Side-chain replacements in a minibinder against septicolysin

The binder covers a helical face of septicolysin, a protein from Carnobacteriaceae. This surface brings the target's N-terminal helix together with helices from its middle and C-terminal end, and it mixes exposed hydrophobic side chains with arginines, glutamates and glutamines. Every structure and outcome here is a computational prediction, with nothing measured at the bench.

Target sequence: MKLAEALVLRRDTQNKLNNIQETLLANAYIQEGDTLDFSNEELLAEHNEVNKMLSHLITSINKRNHETIIDSLQMTLAEALEKRETLRREHSLYTRIAEAATIQPRYSRNEIKMIRTVNMKEITKKIDILAKEIRELEVSVQQTNWSTDL

Starting binder, 76 residues: MNKFQQILKVFLKMLDDGATAKEALKKALELTDEKAPQLTPEQVLGNKLSLMRIVEYYSDAQEVIEEQGVDVEDFQ

Structure prediction before any mutation:
């Protein structure tokens, strides 16, 4: 399968694991007279098998990420993913700063005037630059995910 | 070139031609929804997630992302 398909399967496998857990939690304490569609033993056994599948899938994906080189970036797929996370954190920071600084100033508890301490033009410019960098990196990552076999 | 790379090429060309991220994403999602015998439901979903992840940083695309009703989690 393609690496991109394996990533979707990993997500769907995690969702299945979460759904089994939610069912087990709902079944732990029920109204007297209600019945269970599946026994707790059956659900625990299924959770165990799905969890083993997920563990194997995670390990296989991580191994492939380290083995795959993105020629256009001259780095491994794993390195590109770490760079993506670094850029996402920086983009999130500047976006949150811009949001916080956009709130209309009000007087404090002591009626002292509130002031803005950041340059909104520079913050907005940085957000736009980061968005472009993340998009370009994401394109390269997604093209690699679809061209790489697991 | 696989189907996703073809769709992505259309998306990138629309941006280069001055389309908004919203317009480019709508077109790319229409191409992704195009049913083809060689694509599984998982591949269609993976294409949508990949496209939405590429554009999630543009505010003009957020309405279209929300309309899909799919959580754009990092699936890597």

The starting binder lays its first and third helices against this face, and its C-terminal tail reaches toward target L7 and L81. Each step alters the current lead, the best design so far. Replacements always refer to the binder.

Step 1. Predicted affinity for Q43R/Y58F/Q76M is severely compromised. In the starting design, Q43 in helix 3 hydrogen-bonds to target E5, loop residue Y58 to target R135, and the terminal Q76 to target N65 and N145. The variant has no reliable bound structure, so its new contacts cannot be read. Losing the tyrosine hydroxyl or the terminal amide may matter, but the three effects cannot be separated.

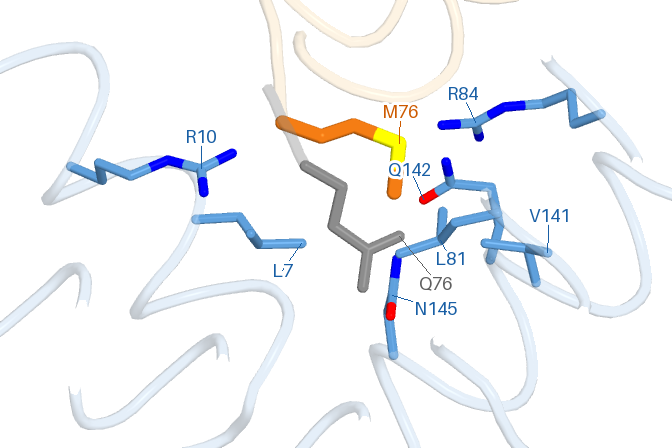
Q76M near target L7, L81, Q142 and N145, with the old side chain gray, the new one orange and target residues blue. In every panel, a dashed line is a polar contact in that particular model; the text counts only contacts that most of the models share.

Step 2. Compared with the current lead, the binder carrying Y58E shows a large gain in predicted affinity. The tyrosine hydrogen-bonds to target R135 and rests against it, whereas the glutamate forms a salt bridge with it. Pairing that positive guanidinium with a carboxylate is the likely reason for the gain. Elsewhere, binder E42 and L45 now meet target V8, and binder F75 meets target A4. Y58E is carried forward.

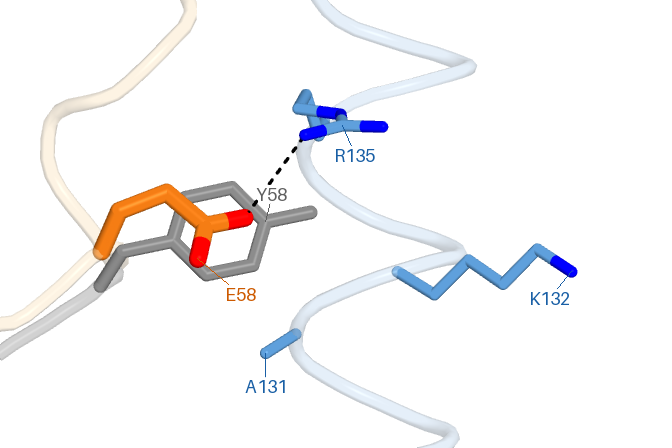
Y58E with target A131, K132 and R135.

Step 3. The N2D variant's modelled affinity seems about the same as the current lead's. Near the binder's N-terminus, N2 hydrogen-bonds to the backbone of target W146, while aspartate finds no lasting partner. This peripheral bond apparently contributes little, and the lead stays as it is.

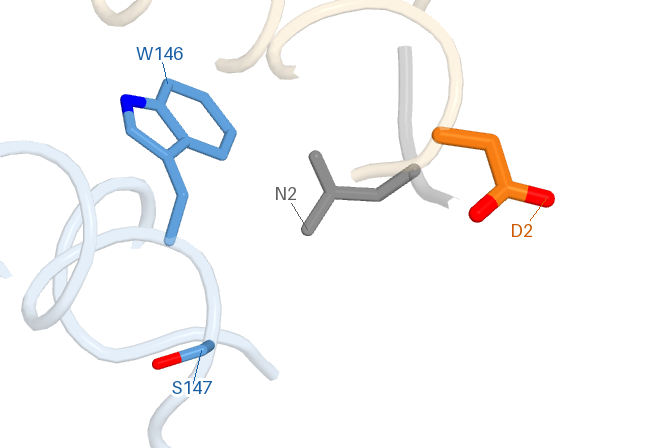
N2D with target W146 and S147.

Step 4. If we introduce E42T/Y57E/Q68E, predicted binding holds roughly steady. In helix 3, threonine removes a negative charge close to target D12 and touches target E5 as well as V8. Loop residue Y57 lies against target R88, H91 and I134; glutamate gives up H91, keeps I134 and forms a salt bridge with R88. Position 68, in helix 4, stays off the target, and binder Q5 gains a hydrogen bond to target Q143. Better charge pairing may be offsetting lost aromatic packing. None of the three is kept.

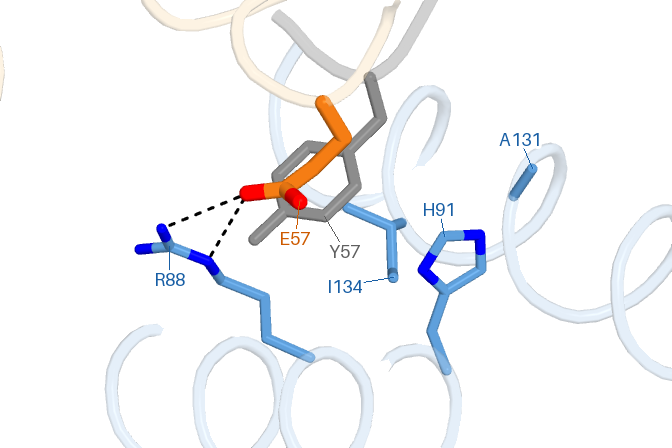
Y57E with target R88, H91 and I134.

Step 5. The L12F replacement is predicted to leave the binder less able to bind. Leucine and phenylalanine at this helix 1 position both rest on target V139, and binder F4 picks up a contact with target Q143. The contacts do not explain the loss, though a rigid ring may fit here less comfortably than leucine. L12 stays.

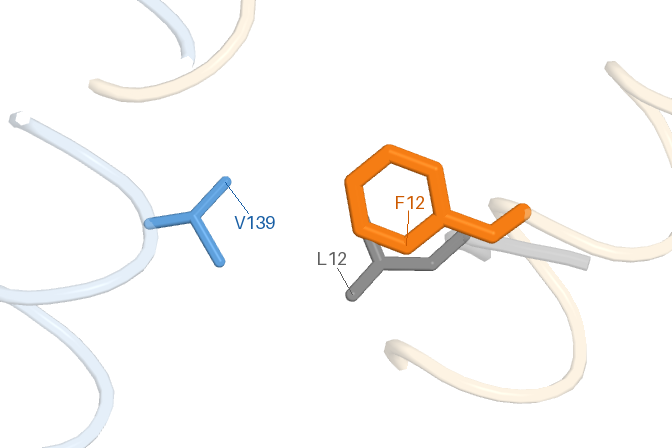
L12F with target V139.

Step 6. For N2D/S50D/Q76Y, computed affinity is badly compromised. In the current lead, S50 in helix 3 hydrogen-bonds to target Q142 and W146, while Q76 lies against target L7 and L81 within a network of hydrogen bonds. The variant cannot be placed on the target with confidence. Since N2D alone is tolerated, suspicion falls on the charge introduced at 50, the bulky ring at 76, or both. The variant is dropped.

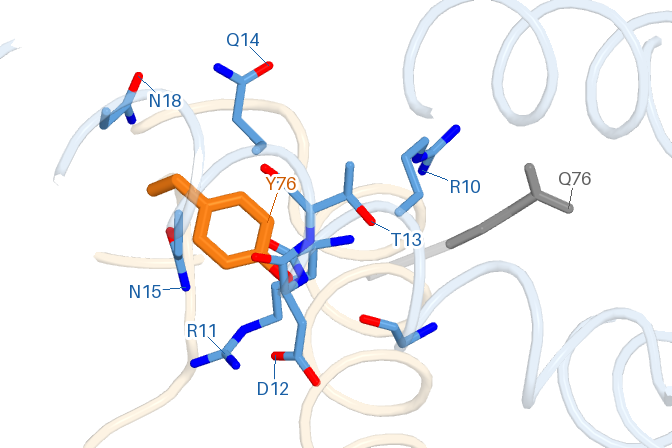
Q76Y, with the variant laid onto the earlier design's pose, near target V8, R10, R11 and D12.

Step 7. Relative to the current lead, the binder with E42Q shows essentially no change in predicted affinity. Glutamine keeps the contact with target V8 and removes the like charge beside target D12. That repulsion therefore appears to cost little, perhaps because water screens it. The replacement is not adopted.

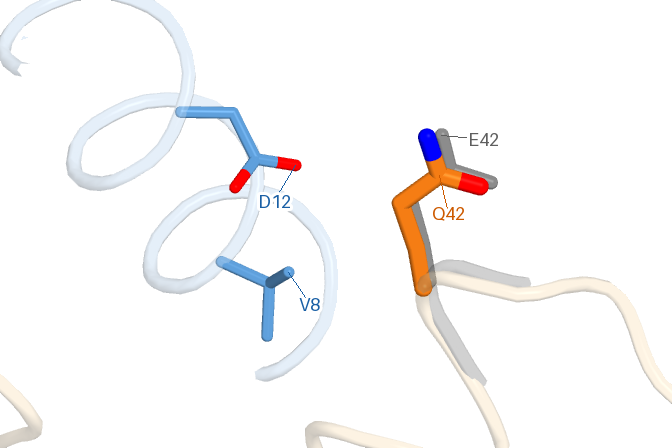
E42Q with target V8 and D12.

Step 8. The E42T/N47Y/R53K variant's predicted affinity is higher than the current lead's. All three positions lie in helix 3. Threonine again touches target E5 and V8 without the charge near D12. Tyrosine takes over asparagine's contact with target W146, offering the indole a broader, aromatic surface. Lysine, like arginine, lies against target E138 and near the positive R84 and R88, but it also reaches Q142. Binder F75 loses target A4. Better packing is a plausible explanation, though no single replacement can be credited. All three join Y58E in the lead.

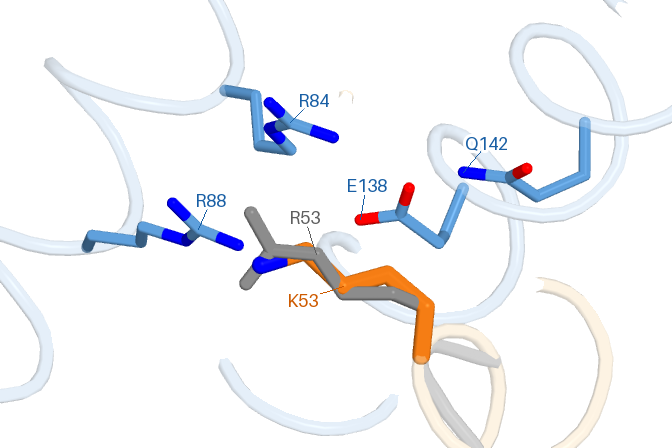
R53K with target R84, R88, E138 and Q142.

Step 9. With F4V/Y47L/K53N, we expect binding to stay about level. Valine in helix 1 keeps target W146 but loses Q142, and leucine at 47 only grazes W146. Asparagine at 53 keeps target E138 and loses Q142, while taking a positive charge away from R84 and R88. Meanwhile binder Q5 hydrogen-bonds to the W146 backbone, and binder L12 and L49 meet target Q143 and R11, respectively. These gains may balance the thinner packing. The lead is unchanged.

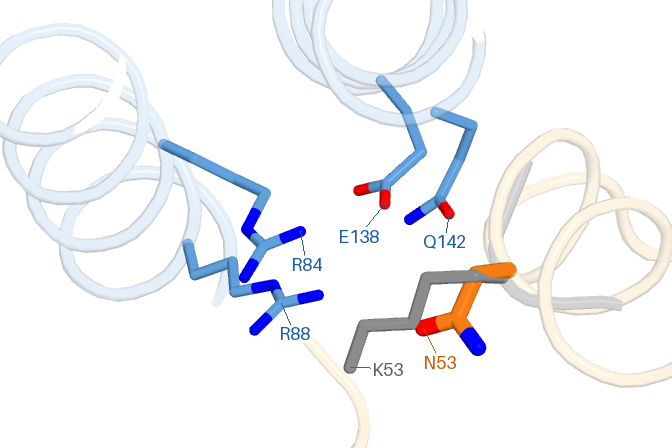
K53N with target R84, R88, E138 and Q142.

Step 10. L15K is predicted to leave the binder about as able to bind as before. Leucine in helix 1 leans on target R135, whereas lysine makes no persistent contact, as might be expected beside another positive charge. Binder I54 also loses touch with R135. Packing on this arginine seems dispensable here, and the lead retains L15.

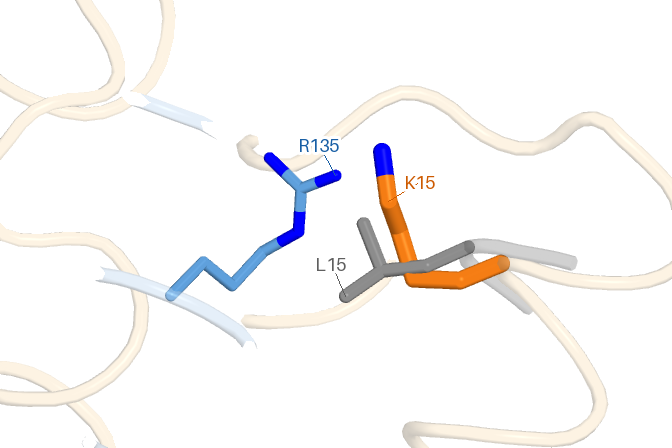
L15K with target R135.

Step 11. Modelled affinity for L8F/L45H/S50A is sharply reduced. Phenylalanine in helix 1 adds target V139 to leucine's contact with Q143, and the more polar histidine in helix 3 still meets target V8. Alanine still touches target Q142, but without a hydroxyl it loses serine's hydrogen bonds to Q142 and W146. Binder F4 also loses Q142. The missing bonds are an attractive explanation, although either larger side chain could contribute. The set is discarded.

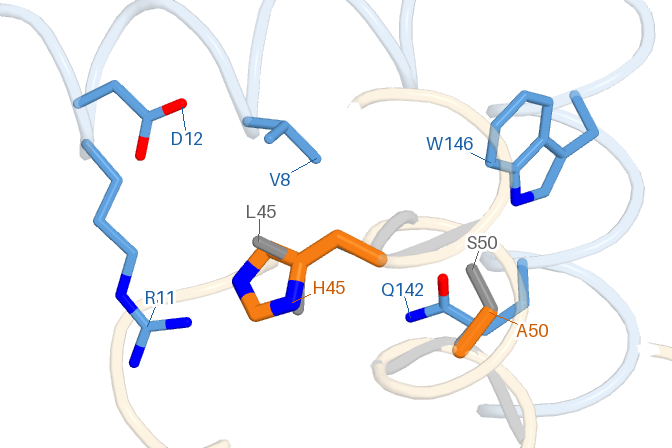
S50A and L45H with target V8, R11, Q142 and W146.

Step 12. Against the current lead, the binder carrying Q5A shows no real change in computed affinity. Glutamine in helix 1 hydrogen-bonds to target Q143, and alanine has no regular contact. A bond between flexible surface amides competes with water, which may be why it is so easily spared. Q5 remains.

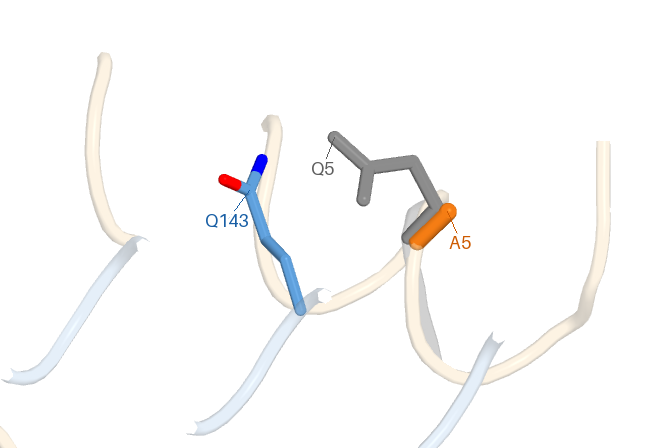
Q5A with target Q143.

Step 13. The Q43E variant's predicted affinity appears to match the current lead's. Both side chains rest against target E5, but glutamate brings a like charge to it. The position evidently tolerates some repulsion, perhaps because the carboxylates can stay solvated. The lead keeps Q43.

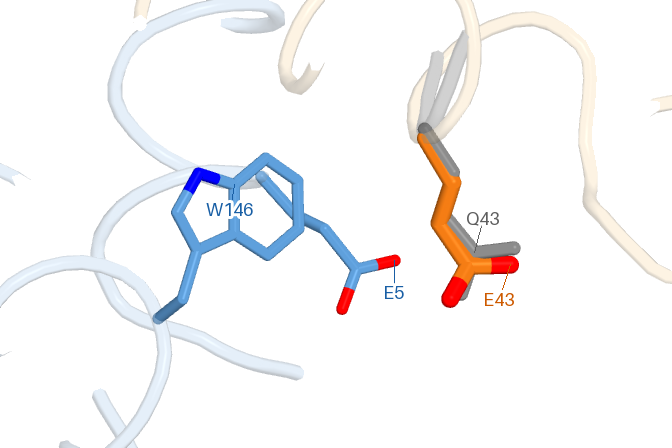
Q43E with target E5 and W146.

Step 14. If we introduce T40R/S50F/E56R, the prediction is much looser binding. In the current lead, loop residue T40 only brushes target E5, S50 hydrogen-bonds to target Q142 and W146, and loop residue E56 forms a salt bridge with target R88. No dependable complex emerges for the variant. Phenylalanine could crowd the serine's site, and arginine at 56 would turn attraction to R88 into repulsion, but neither effect is isolated. Nothing is kept.

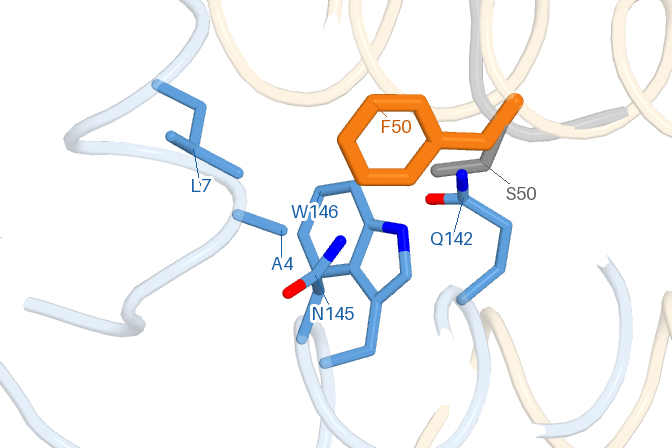
S50F with target A4, L7, Q142, N145 and W146.

Step 15. F4I/T42V/I54M is expected to leave the binder less able to bind. Isoleucine at 4 holds target W146 but loses Q142, and valine at 42 preserves threonine's contacts with target E5 and V8. In helix 3, I54 spans target R135, E138, V139 and Q142, while methionine keeps only the last two. Because F4V loses the same contact in step 9 without an overall penalty, poorer packing at 54 is the likelier cause, though it is not tested alone. The lead stands.

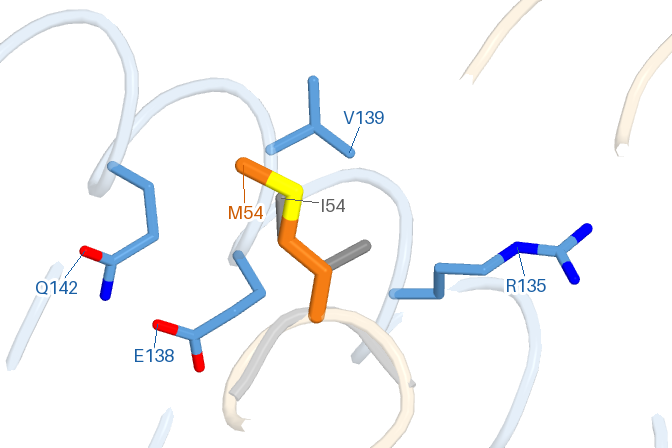
I54M with target R135, E138, V139 and Q142.

Step 16. Predicted affinity for Q76N is essentially unaltered. The shorter amide still lies against target L7 and L81, but it loses the hydrogen bonds to target N65 and N145 and the backbone-mediated ones with R84 and Q142. Those bonds thus seem unnecessary. If position 76 contributes to the losses in steps 1 and 6, size or shape is a better guess than lost bonding. Q76 is retained.

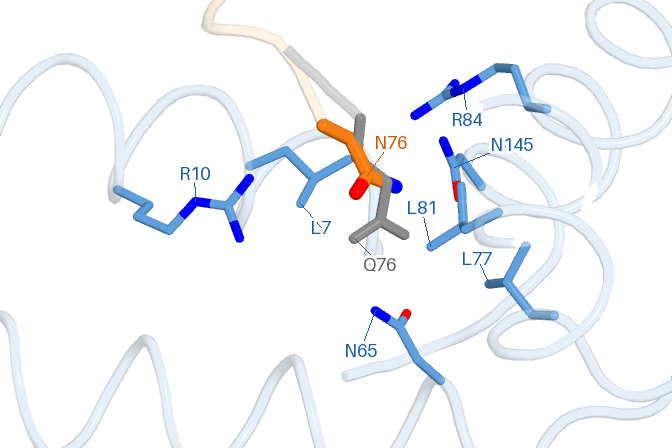
Q76N with target L7, N65, L81, R84 and N145.

Step 17. Compared with the current lead, the binder carrying L49I shows about the same predicted affinity. Leucine in helix 3 just grazes target V8 and R11, and isoleucine grazes only R11. In the tail, binder D74 gains a backbone hydrogen bond with target R10, and binder F75 meets target A4 and Q142, without evident benefit. Position 49 looks marginal to the interface, and L49 stays.

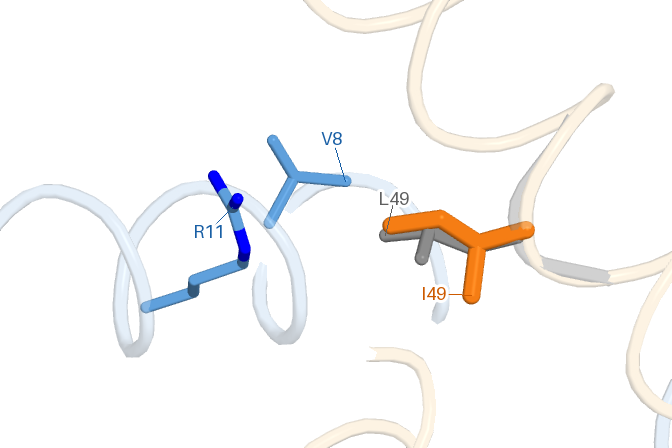
L49I with target V8 and R11.

The best design overall is the lead from step 8, carrying E42T/N47Y/R53K/Y58E. Its interface is modelled with confidence, and it is predicted to bind far better than the starting design.

Final binder: MNKFQQILKVFLKMLDDGATAKEALKKALELTDEKAPQLTPTQVLGYKLSLMKIVEYESDAQEVIEEQGVDVEDFQ

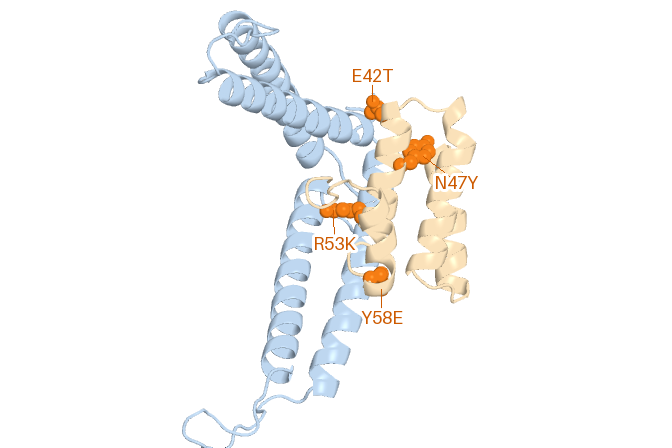
The final complex, with the target pale blue, the binder pale orange and side chains that differ from the start as orange spheres.

The predictions most clearly favor a carboxylate at binder position 58, paired with target R135. They also favor a small hydrogen-bonding serine at 50, against target Q142 and W146. Every variant that replaces it fares far worse, although each carries other replacements too. Around these anchors, the preferred arrangement has leucine at 12 on target V139, branched isoleucine at 54 along the same target helix, and glutamate at 56 facing target R88, with only the leucine tested alone. T42, Y47 and K53 are favored as a group, but step 9 suggests that the latter two are replaceable. At 76, either amide sits acceptably against target L7 and L81.

The predictions argue against phenylalanine at 12 and, more tentatively, against bulk, charge or loss of the hydroxyl at 50, a positive charge at 56, and larger side chains at 76. The single replacements tried at 2, 5, 15, 42, 43 and 49 make little difference, so the modelled interface appears to depend much more on charge pairing and close fit along the target helix from R135 to W146 than on its outlying contacts.